Two arginines sit side by side on one helix of this target, long, positively charged and hard to ignore. The target is the C-terminal domain of a His/Gly/Thr/Pro-type tRNA ligase from Paenibacillus, and the binder is a 70-residue miniprotein.

Target: MESIMEMLRERELSLPVAQAAVVPIGEEGKSGALKAAAALRRAGIRTSLETGSRRLKKTLAAASAKGIRYVVLVGSDEAASGVVRLKDMRESKESLLSMQEAAAMIQDQPY
Starting binder: MNLREMLRILRMIRYAMFRQEDMLDTLLDTAGPGSARRIIRILEDMSIFYEYLDFFEEVIRREERRERNQ

The two are predicted to dock like this:
Amino acid sequence: MESIMEMLRERELSLPVAQAAVVPIGEEGKSGALKAAAALRRAGIRTSLETGSRRLKKTLAAASAKGIRYVVLVGSDEAASGVVRLKDMRESKESLLSMQEAAAMIQDQPY
Amino acid sequence: MNLREMLRILRMIRYAMFRQEDMLDTLLDTAGPGSARRIIRILEDMSIFYEYLDFFEEVIRREERRERNQ
Repeated sequence: MESIMEMLRERELSLPVAQAAVVPIGEEGKSGALKAAAALRRAGIRTSLETGSRRLKKTLAAASAKGIRYVVLVGSDEAASGVVRLKDMRESKESLLSMQEAAAMIQDQPY
Repeated sequence: MNLREMLRILRMIRYAMFRQEDMLDTLLDTAGPGSARRIIRILEDMSIFYEYLDFFEEVIRREERRERNQ
């Protein structure tokens, strides 16, 4: 059986890497994470949403292995304050930002 | 159907998904706990479609570049 990934490799095509991965922290963070992902997508940012129950360390490791530069963390505190935690996987730096600030930062340095 | 028409269709689907997502977000803001969980699950399932749209869009754009270079 031929997979889409195998076809892409044979034609020298590659899947676009998400620029940002949105990760809810706890059940209370799911609504805010969904809103963050929606905002990033409307800003033209290729965005994945973590929907599994993996531990945060495993999720960050998977994002790094895929080459995703930004991880957007949303827990109950962030959702209540109207901010997100933006983690730059390349520079190992975290910032508390509004969604507008986070989108702008990702757009400015997408890789 | 040509490659540009395919891209236009993908964009139309993306905008339709944006409209549905906006409606679900509005409902979520006032939903009770049971409805909220159901709405959240729908929105989570929709997130996969955005990734497929991104994938197919890139495939089509790469094919456009390939045709220009022939």

The arginines are the target's R41 and R42. In the starting design, binder helix 1 meets them with F18, E21 and D22, while helix 2 runs past the target's L34, its strand around L49, and the loop at L15 and P16. The structures and the binding effects here are all computed estimates; nothing was measured. Each candidate is compared with the parent, the best design so far, and replaces it only if predicted to bind better.

Q: The starting design is the parent. F18 lies on R41 and R42, D25 has no steady contact, and F55 packs on the target's I4, L8 and L15. Indicate whether F18H/D25L/F55G raises, lowers, or preserves binding to the target.

A: Raises it, plainly, by prediction, and this candidate becomes the parent. H18 keeps the arginine contacts and the backbone H-bond to R42. L25 now packs on L34 and K35, while G55 gives up most of what F55 touched. The new apolar contact at 25 may help, but three changes came together and none can claim the credit.

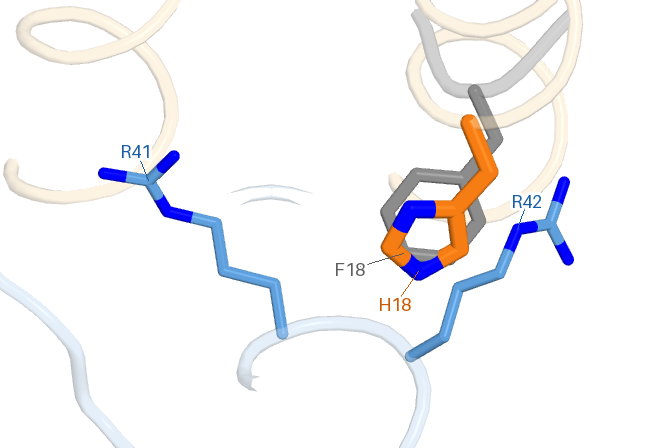
Close-up of F18H beside the target's R41 and R42 (blue), with the old side chain in gray and the new one in orange. Dashes in these pictures mark polar contacts in a single prediction; the text follows the consensus of the predictions, so the two can differ.

Q: In the new parent, E21 pairs with R41, D22 pairs with R42, and S47 H-bonds to R41 and packs on L49. Could you give a verdict on E21T/D22I/S47K: a help, a hindrance, or neither?

A: Neither, really; predicted binding is about the same, and the parent stays. Both salt bridges vanish, while K47 gains H-bonds to T51 and the backbone of L49. Gains and losses may cancel, but the joint result can't show that.

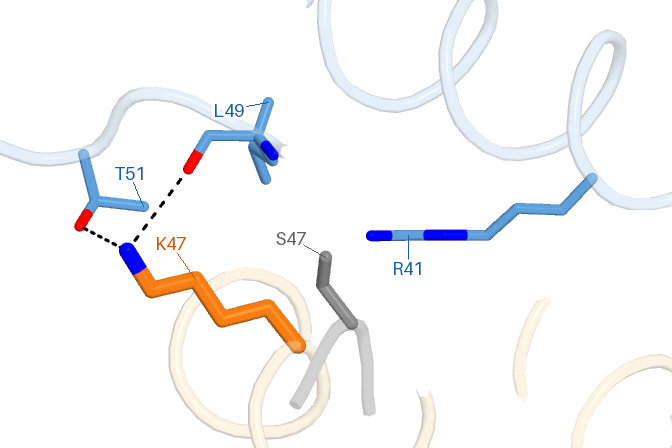
Close-up of S47K, with the target's R41, L49 and T51.

Q: L25 on helix 1 packs on the target's L34 and K35. True or false: relative to the parent, L25D would favor binding.

A: False; it would disfavor binding, and the predicted drop is large. The parent stays. D25 barely reaches K35 and A38 and loses L34 altogether. A likely reason is that a small charged group can't replace leucine's apolar contact with L34, even with a lysine nearby. This change stands alone, so the loss belongs to it.

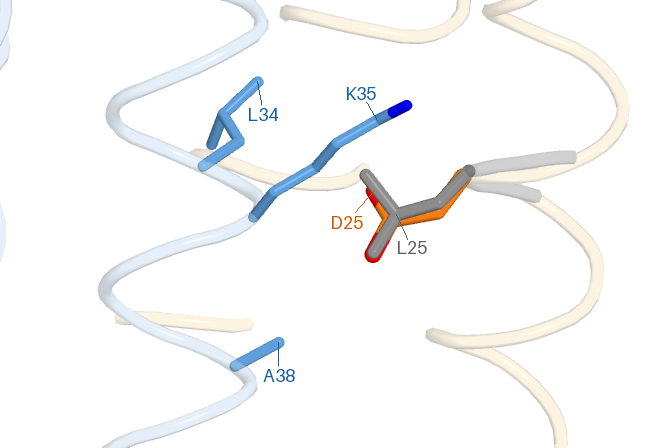
Close-up of L25D, with the target's L34, K35 and A38.

Q: E21 pairs with R41, L28 packs on S31, and I40 on helix 2 packs on K30 and L34. Indicate whether E21R/L28F/I40V raises, lowers, or preserves binding.

A: Lowers it, by a large predicted margin, so the parent is kept. R21 loses the salt bridge and sits close to R42, like charge near like charge, which probably hurts. F28 still packs on S31, and V40 keeps L34 but not K30. The three changes can't be separated.

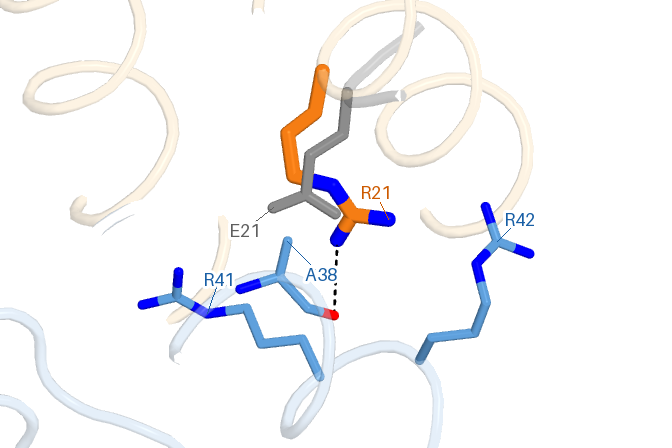
Close-up of E21R, with the target's A38, R41 and R42.

Q: E58, far along helix 2, packs on the target's P16. What is your verdict on E58F: a help, a hindrance, or neither?

A: Neither; the model expects little difference, and the parent stays. F58 still packs on P16. E44 loses its salt bridge with K30, with no visible cost overall. Contact with a proline seems not to depend on the glutamate's charge.

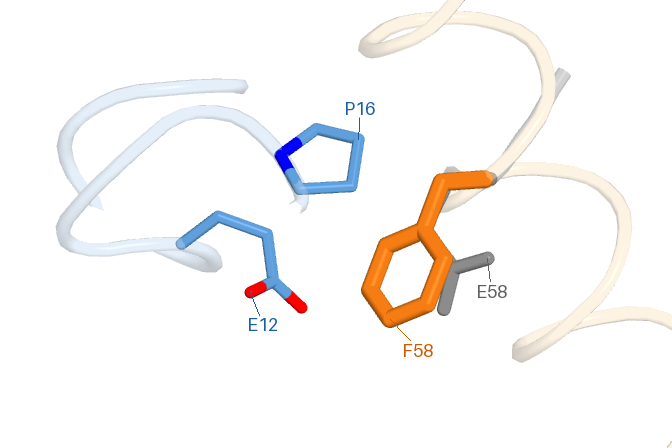
Close-up of E58F, with the target's E12 and P16.

Q: Same position, but now the acid is kept and shortened. True or false: E58D would favor binding, relative to the parent.

A: False; predicted binding would be unaffected, and the parent is unchanged. D58 packs on P16 as before, and the E44 to K30 salt bridge is lost again. With both an aromatic and a shorter acid tolerated, this spot looks permissive.

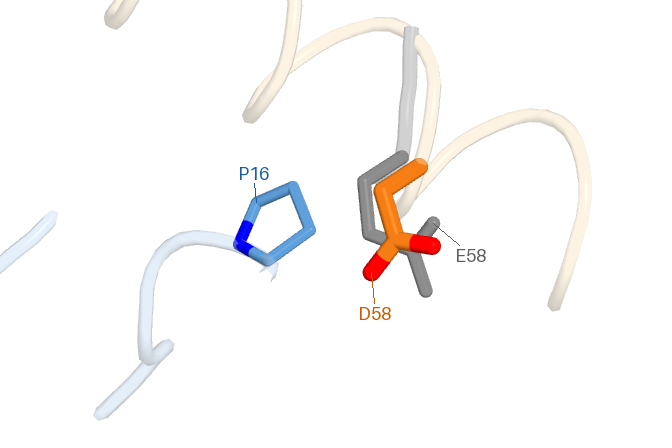
Close-up of E58D, with the target's P16.

Q: L43 on helix 2 packs on the target's L34. Does L43F raise, lower, or preserve binding?

A: It lowers it, with a large predicted loss; the parent stays. On paper F43 does well, holding L34 and adding L49. S47 loses its packing on L49, and E44 trades K30 for an H-bond to T51. The contacts don't account for so big a drop; the ring's extra bulk may be the trouble.

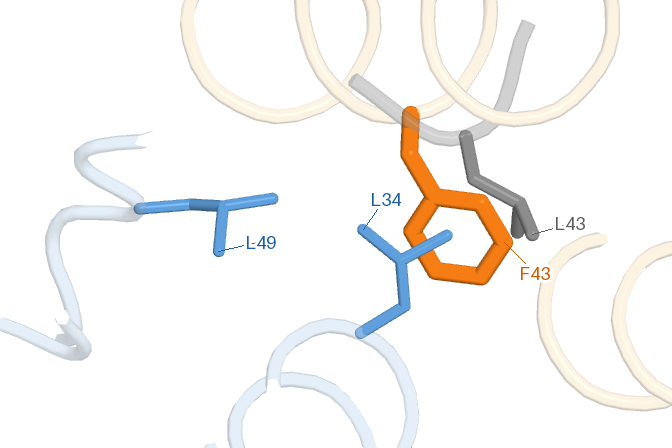
Close-up of L43F, with the target's L34 and L49.

Q: Back to L25, between L34 and K35. Would you call L25Y a help, a hindrance, or neither?

A: A hindrance, and a large one by prediction, so the parent holds. Y25 keeps K35 but loses L34, and the whole pose shifts. E21 lets go of A38 and R41, and L28 of S31. A bigger, more polar side chain probably doesn't suit leucine's place.

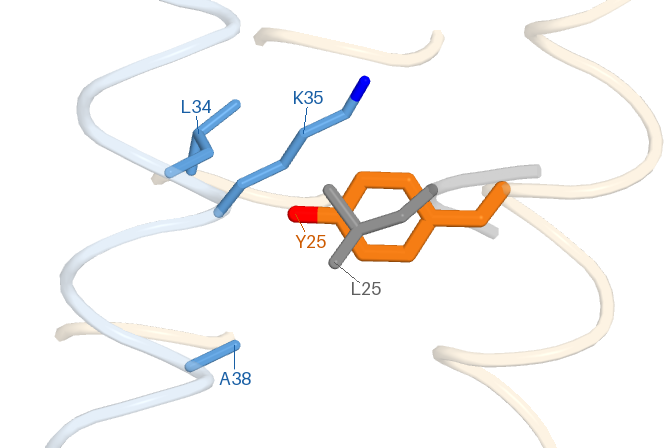
Close-up of L25Y, with the target's L34, K35 and A38.

Q: E51 on helix 2 packs on the target's S48, with the acidic E12 in the neighborhood. True or false: E51R would favor binding, relative to the parent.

A: True; a plain improvement is predicted, and this candidate becomes the parent. R51 forms a salt bridge with E12, packs on E12, A18 and S48, and its side chain H-bonds to the backbone of P16. Swapping a negative charge for a positive one near E12 is the likely reason. Nearby, D45 now packs on M5, and I48 on L8 and R9.

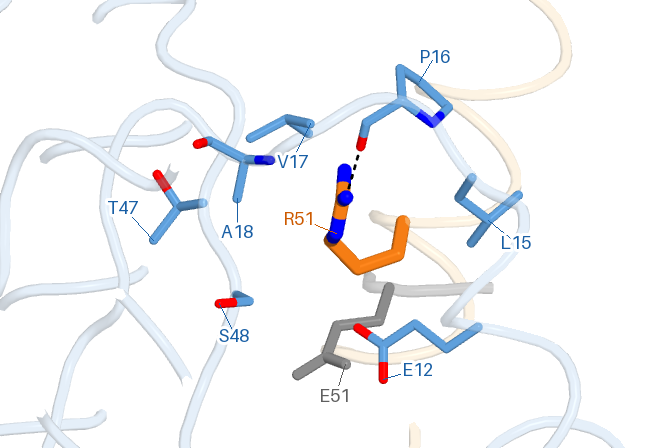
Close-up of E51R, with the target's E12, L15, P16, V17, A18, T47 and S48.

Q: In this new parent, D45 packs on M5 and forms a salt bridge with the target's R9. Indicate whether D45I raises, lowers, or preserves binding.

A: Preserves it, as far as the model can tell; the parent stays. I45 has no steady contact, and I48 loses R9 as well. The salt bridge seems dispensable, perhaps because it adds little at the edge of the interface.

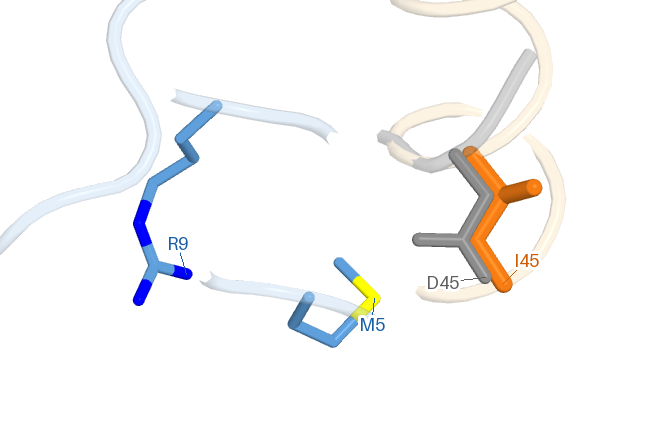
Close-up of D45I, with the target's M5 and R9.

Q: D22 pairs with R42, R51 with E12, and Y52 packs on L8 and L15 while its side chain H-bonds to the backbone of L8. Is D22E/R51E/Y52L a help, a hindrance, or neither?

A: A hindrance, plainly, by prediction; the parent is kept. E22 still pairs with R42. E51 loses E12, L52 loses nearly everything Y52 held, and the pose shifts. An acid back near E12 is a plausible cause, but Y52L may share the blame.

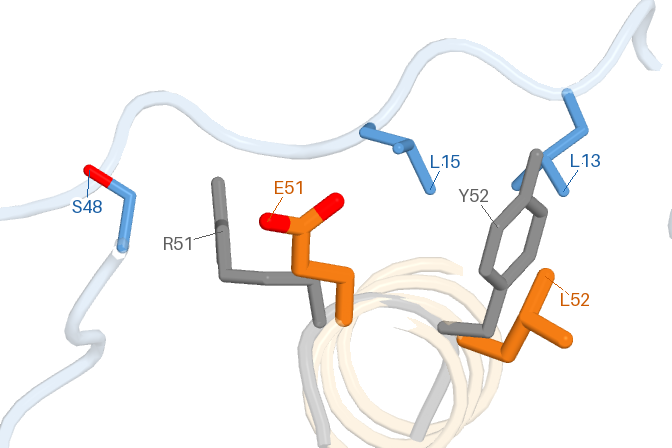
Close-up of R51E and Y52L, the old binder laid onto the new pose, with the target's L13, L15 and S48.

Q: E44 packs on L49 and T51, R51 holds E12, and G55 barely meets L15 and P16. True or false: E44Y/R51M/G55N would favor binding.

A: False; it is predicted to disfavor binding, plainly, and the parent stays. Y44 gains contacts with L34 and E50, and N55 packs on L15 and P16. M51, though, has no steady contact, and an uncharged side chain can't pair with E12. That loss may outweigh the gains, though the changes came as a set.

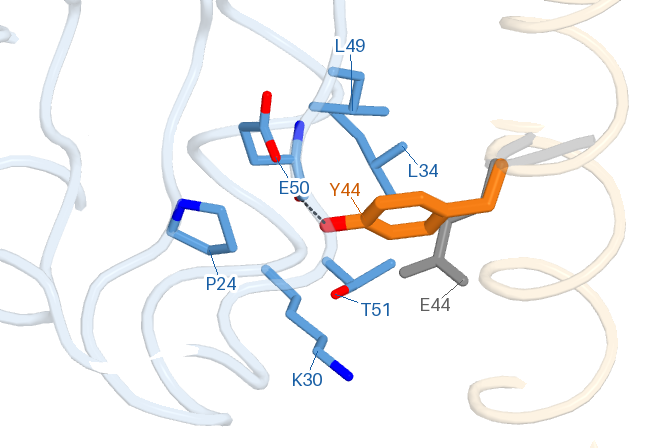
Close-up of E44Y, the old binder laid onto the new pose, with the target's P24, K30, L34, L49, E50 and T51.

Q: Now position 51 by itself. Does R51F raise, lower, or preserve binding?

A: It lowers it, plainly, in the prediction; R51 stays in the parent. F51 packs only on L15, the pose shifts, and D45, S47 and I48 lose their packing on M5, L49 and L8. Without a positive charge, nothing at 51 can pair with E12, which probably explains much of the loss.

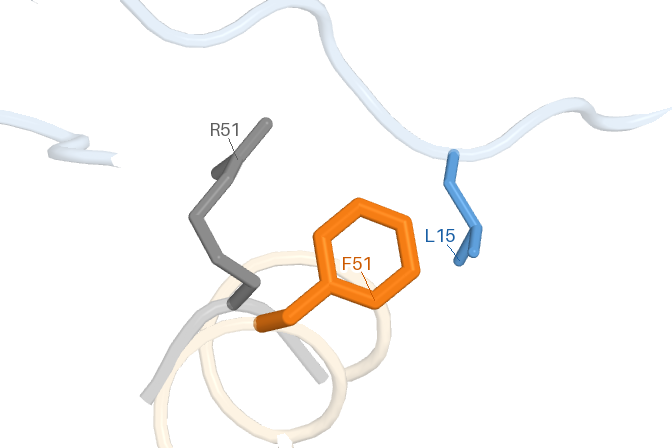
Close-up of R51F, the old binder laid onto the new pose, with the target's L15.

Q: D29 on helix 1 forms a salt bridge with the target's K35. Your verdict on D29N: a help, a hindrance, or neither?

A: Neither; predicted binding holds about level, and the parent stays. N29 still reaches K35, through an H-bond instead of a salt bridge, and I40 picks up K30. Polar contact appears to be enough here.

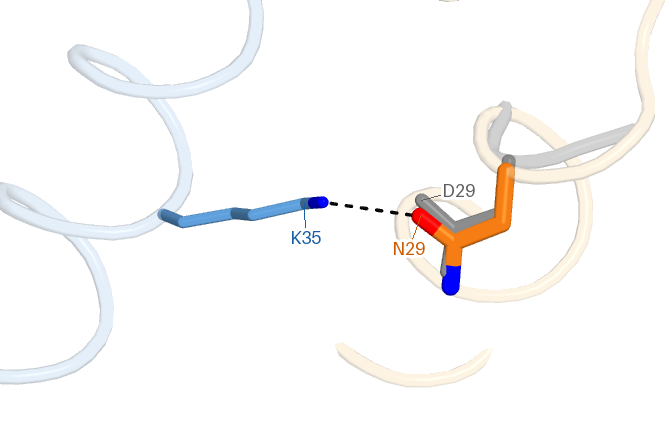
Close-up of D29N, with the target's K35.

Q: H18 lies on R41 and R42, E21 pairs with R41, and L25 packs on L34 and K35. True or false: H18P/E21K/L25I would favor binding, relative to the parent.

A: False; a large loss is predicted, and the parent is unchanged. The model can't place this binder with any confidence, so there are no new contacts to read. Proline tends to disrupt helices, a likely factor at 18, but the other two changes aren't cleared.

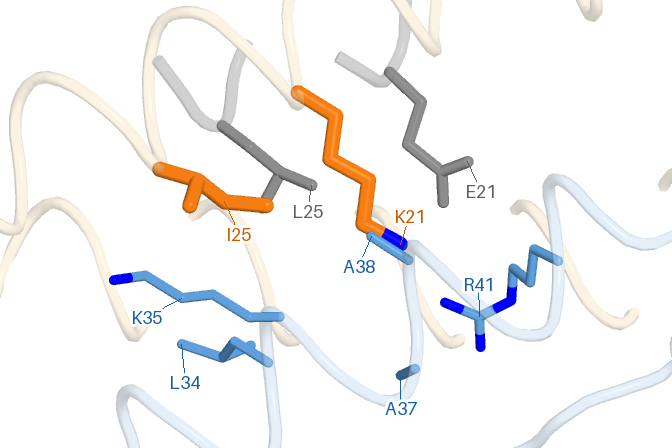
Close-up of L25I and E21K, with the target's L34, K35, A37, A38 and R41.

Q: E21 packs on A38 and forms a salt bridge with R41. Taken alone, does E21A raise, lower, or preserve binding?

A: It preserves it, according to the prediction, and the parent stays. A21 has no steady contact at all, so the salt bridge seems to add little here. Neighboring acids may already satisfy the arginines.

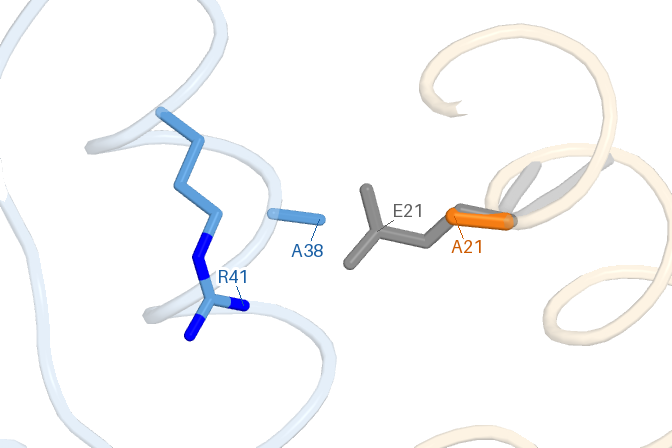
Close-up of E21A, with the target's A38 and R41.

Q: Same residue, with a branched apolar side chain instead. Is E21V a help, a hindrance, or neither?

A: Neither, again by prediction; the parent stays. V21 only grazes A38 and leaves R41 unpaired. This fits the alanine result: losing the glutamate's charge costs little.

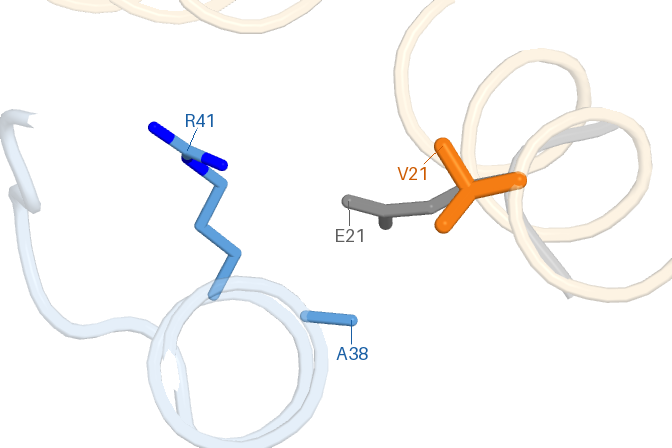
Close-up of E21V, with the target's A38 and R41.

Q: D22 forms a salt bridge with the target's R42. True or false: D22E would favor binding, relative to the parent.

A: False; binding is expected to be unaffected, and the parent stays. E22 makes the same salt bridge. Charge is conserved, and the extra length seems not to matter.

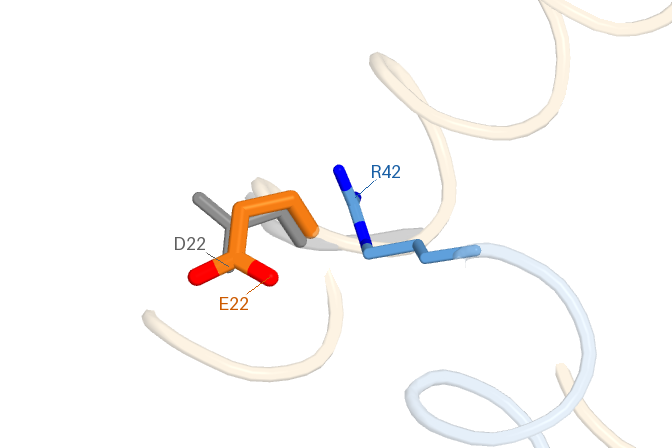
Close-up of D22E, with the target's R42.

Q: D22 pairs with R42, L28 packs on S31, and L43 packs on L34. Indicate whether D22N/L28Y/L43Y raises, lowers, or preserves binding.

A: Lowers it, with a large predicted loss, so the parent stands. N22 barely touches R42. Y28 adds L34 and Y43 adds L49, yet the pose shifts and packing on M5, R9 and L49 is lost elsewhere. An aromatic at 43 is a fair suspect, since L43F alone also did badly, but this set doesn't prove it.

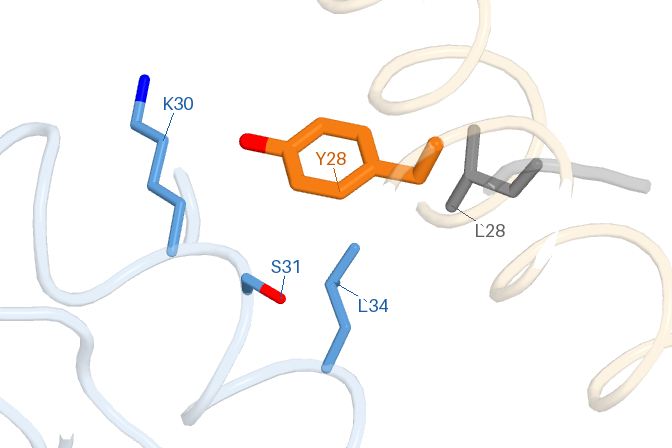
Close-up of L28Y, with the target's K30, S31 and L34.

The final parent is the candidate that brought in E51R, on top of F18H/D25L/F55G. It is predicted to bind far better than the starting design.

Final binder: MNLREMLRILRMIRYAMHRQEDMLLTLLDTAGPGSARRIIRILEDMSIFYRYLDGFEEVIRREERRERNQ

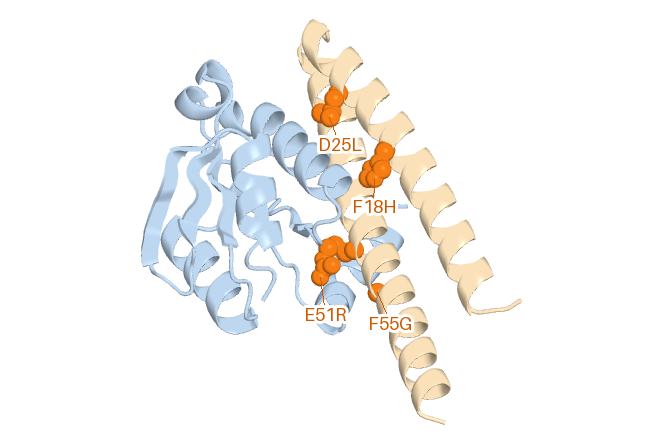
The whole final complex, with the target in pale blue, the binder in pale orange, and the side chains that differ from the start as orange spheres.

What does this target want from a binder? The predictions favor leucine at 25, against the target's L34 and K35: aspartate and tyrosine each cost a lot alone, while isoleucine was seen only in a failed set. They favor leucine at 43 too, against L34. Phenylalanine there was costly despite its extra contact, so more contact isn't always better.

At 51 they favor arginine, facing the target's E12. Phenylalanine alone was worse, and glutamate and methionine were worse in sets.

Near R41 and R42, single acids look replaceable. Alanine and valine are tolerated at 21, and either acid works at 22. Lysine or arginine at 21 appeared only in sets that did badly, so adding positive charge there is best avoided, with some doubt. Histidine at 18 and glycine at 55 came in with a successful set, their own shares unknown; proline at 18 is a risk.

Positions 29, 45 and 58 accepted the single changes tried, which makes them reasonable places to adjust other properties. The predictions reward a snug apolar patch on L34 and a positive charge at E12 more than another salt bridge at the rim.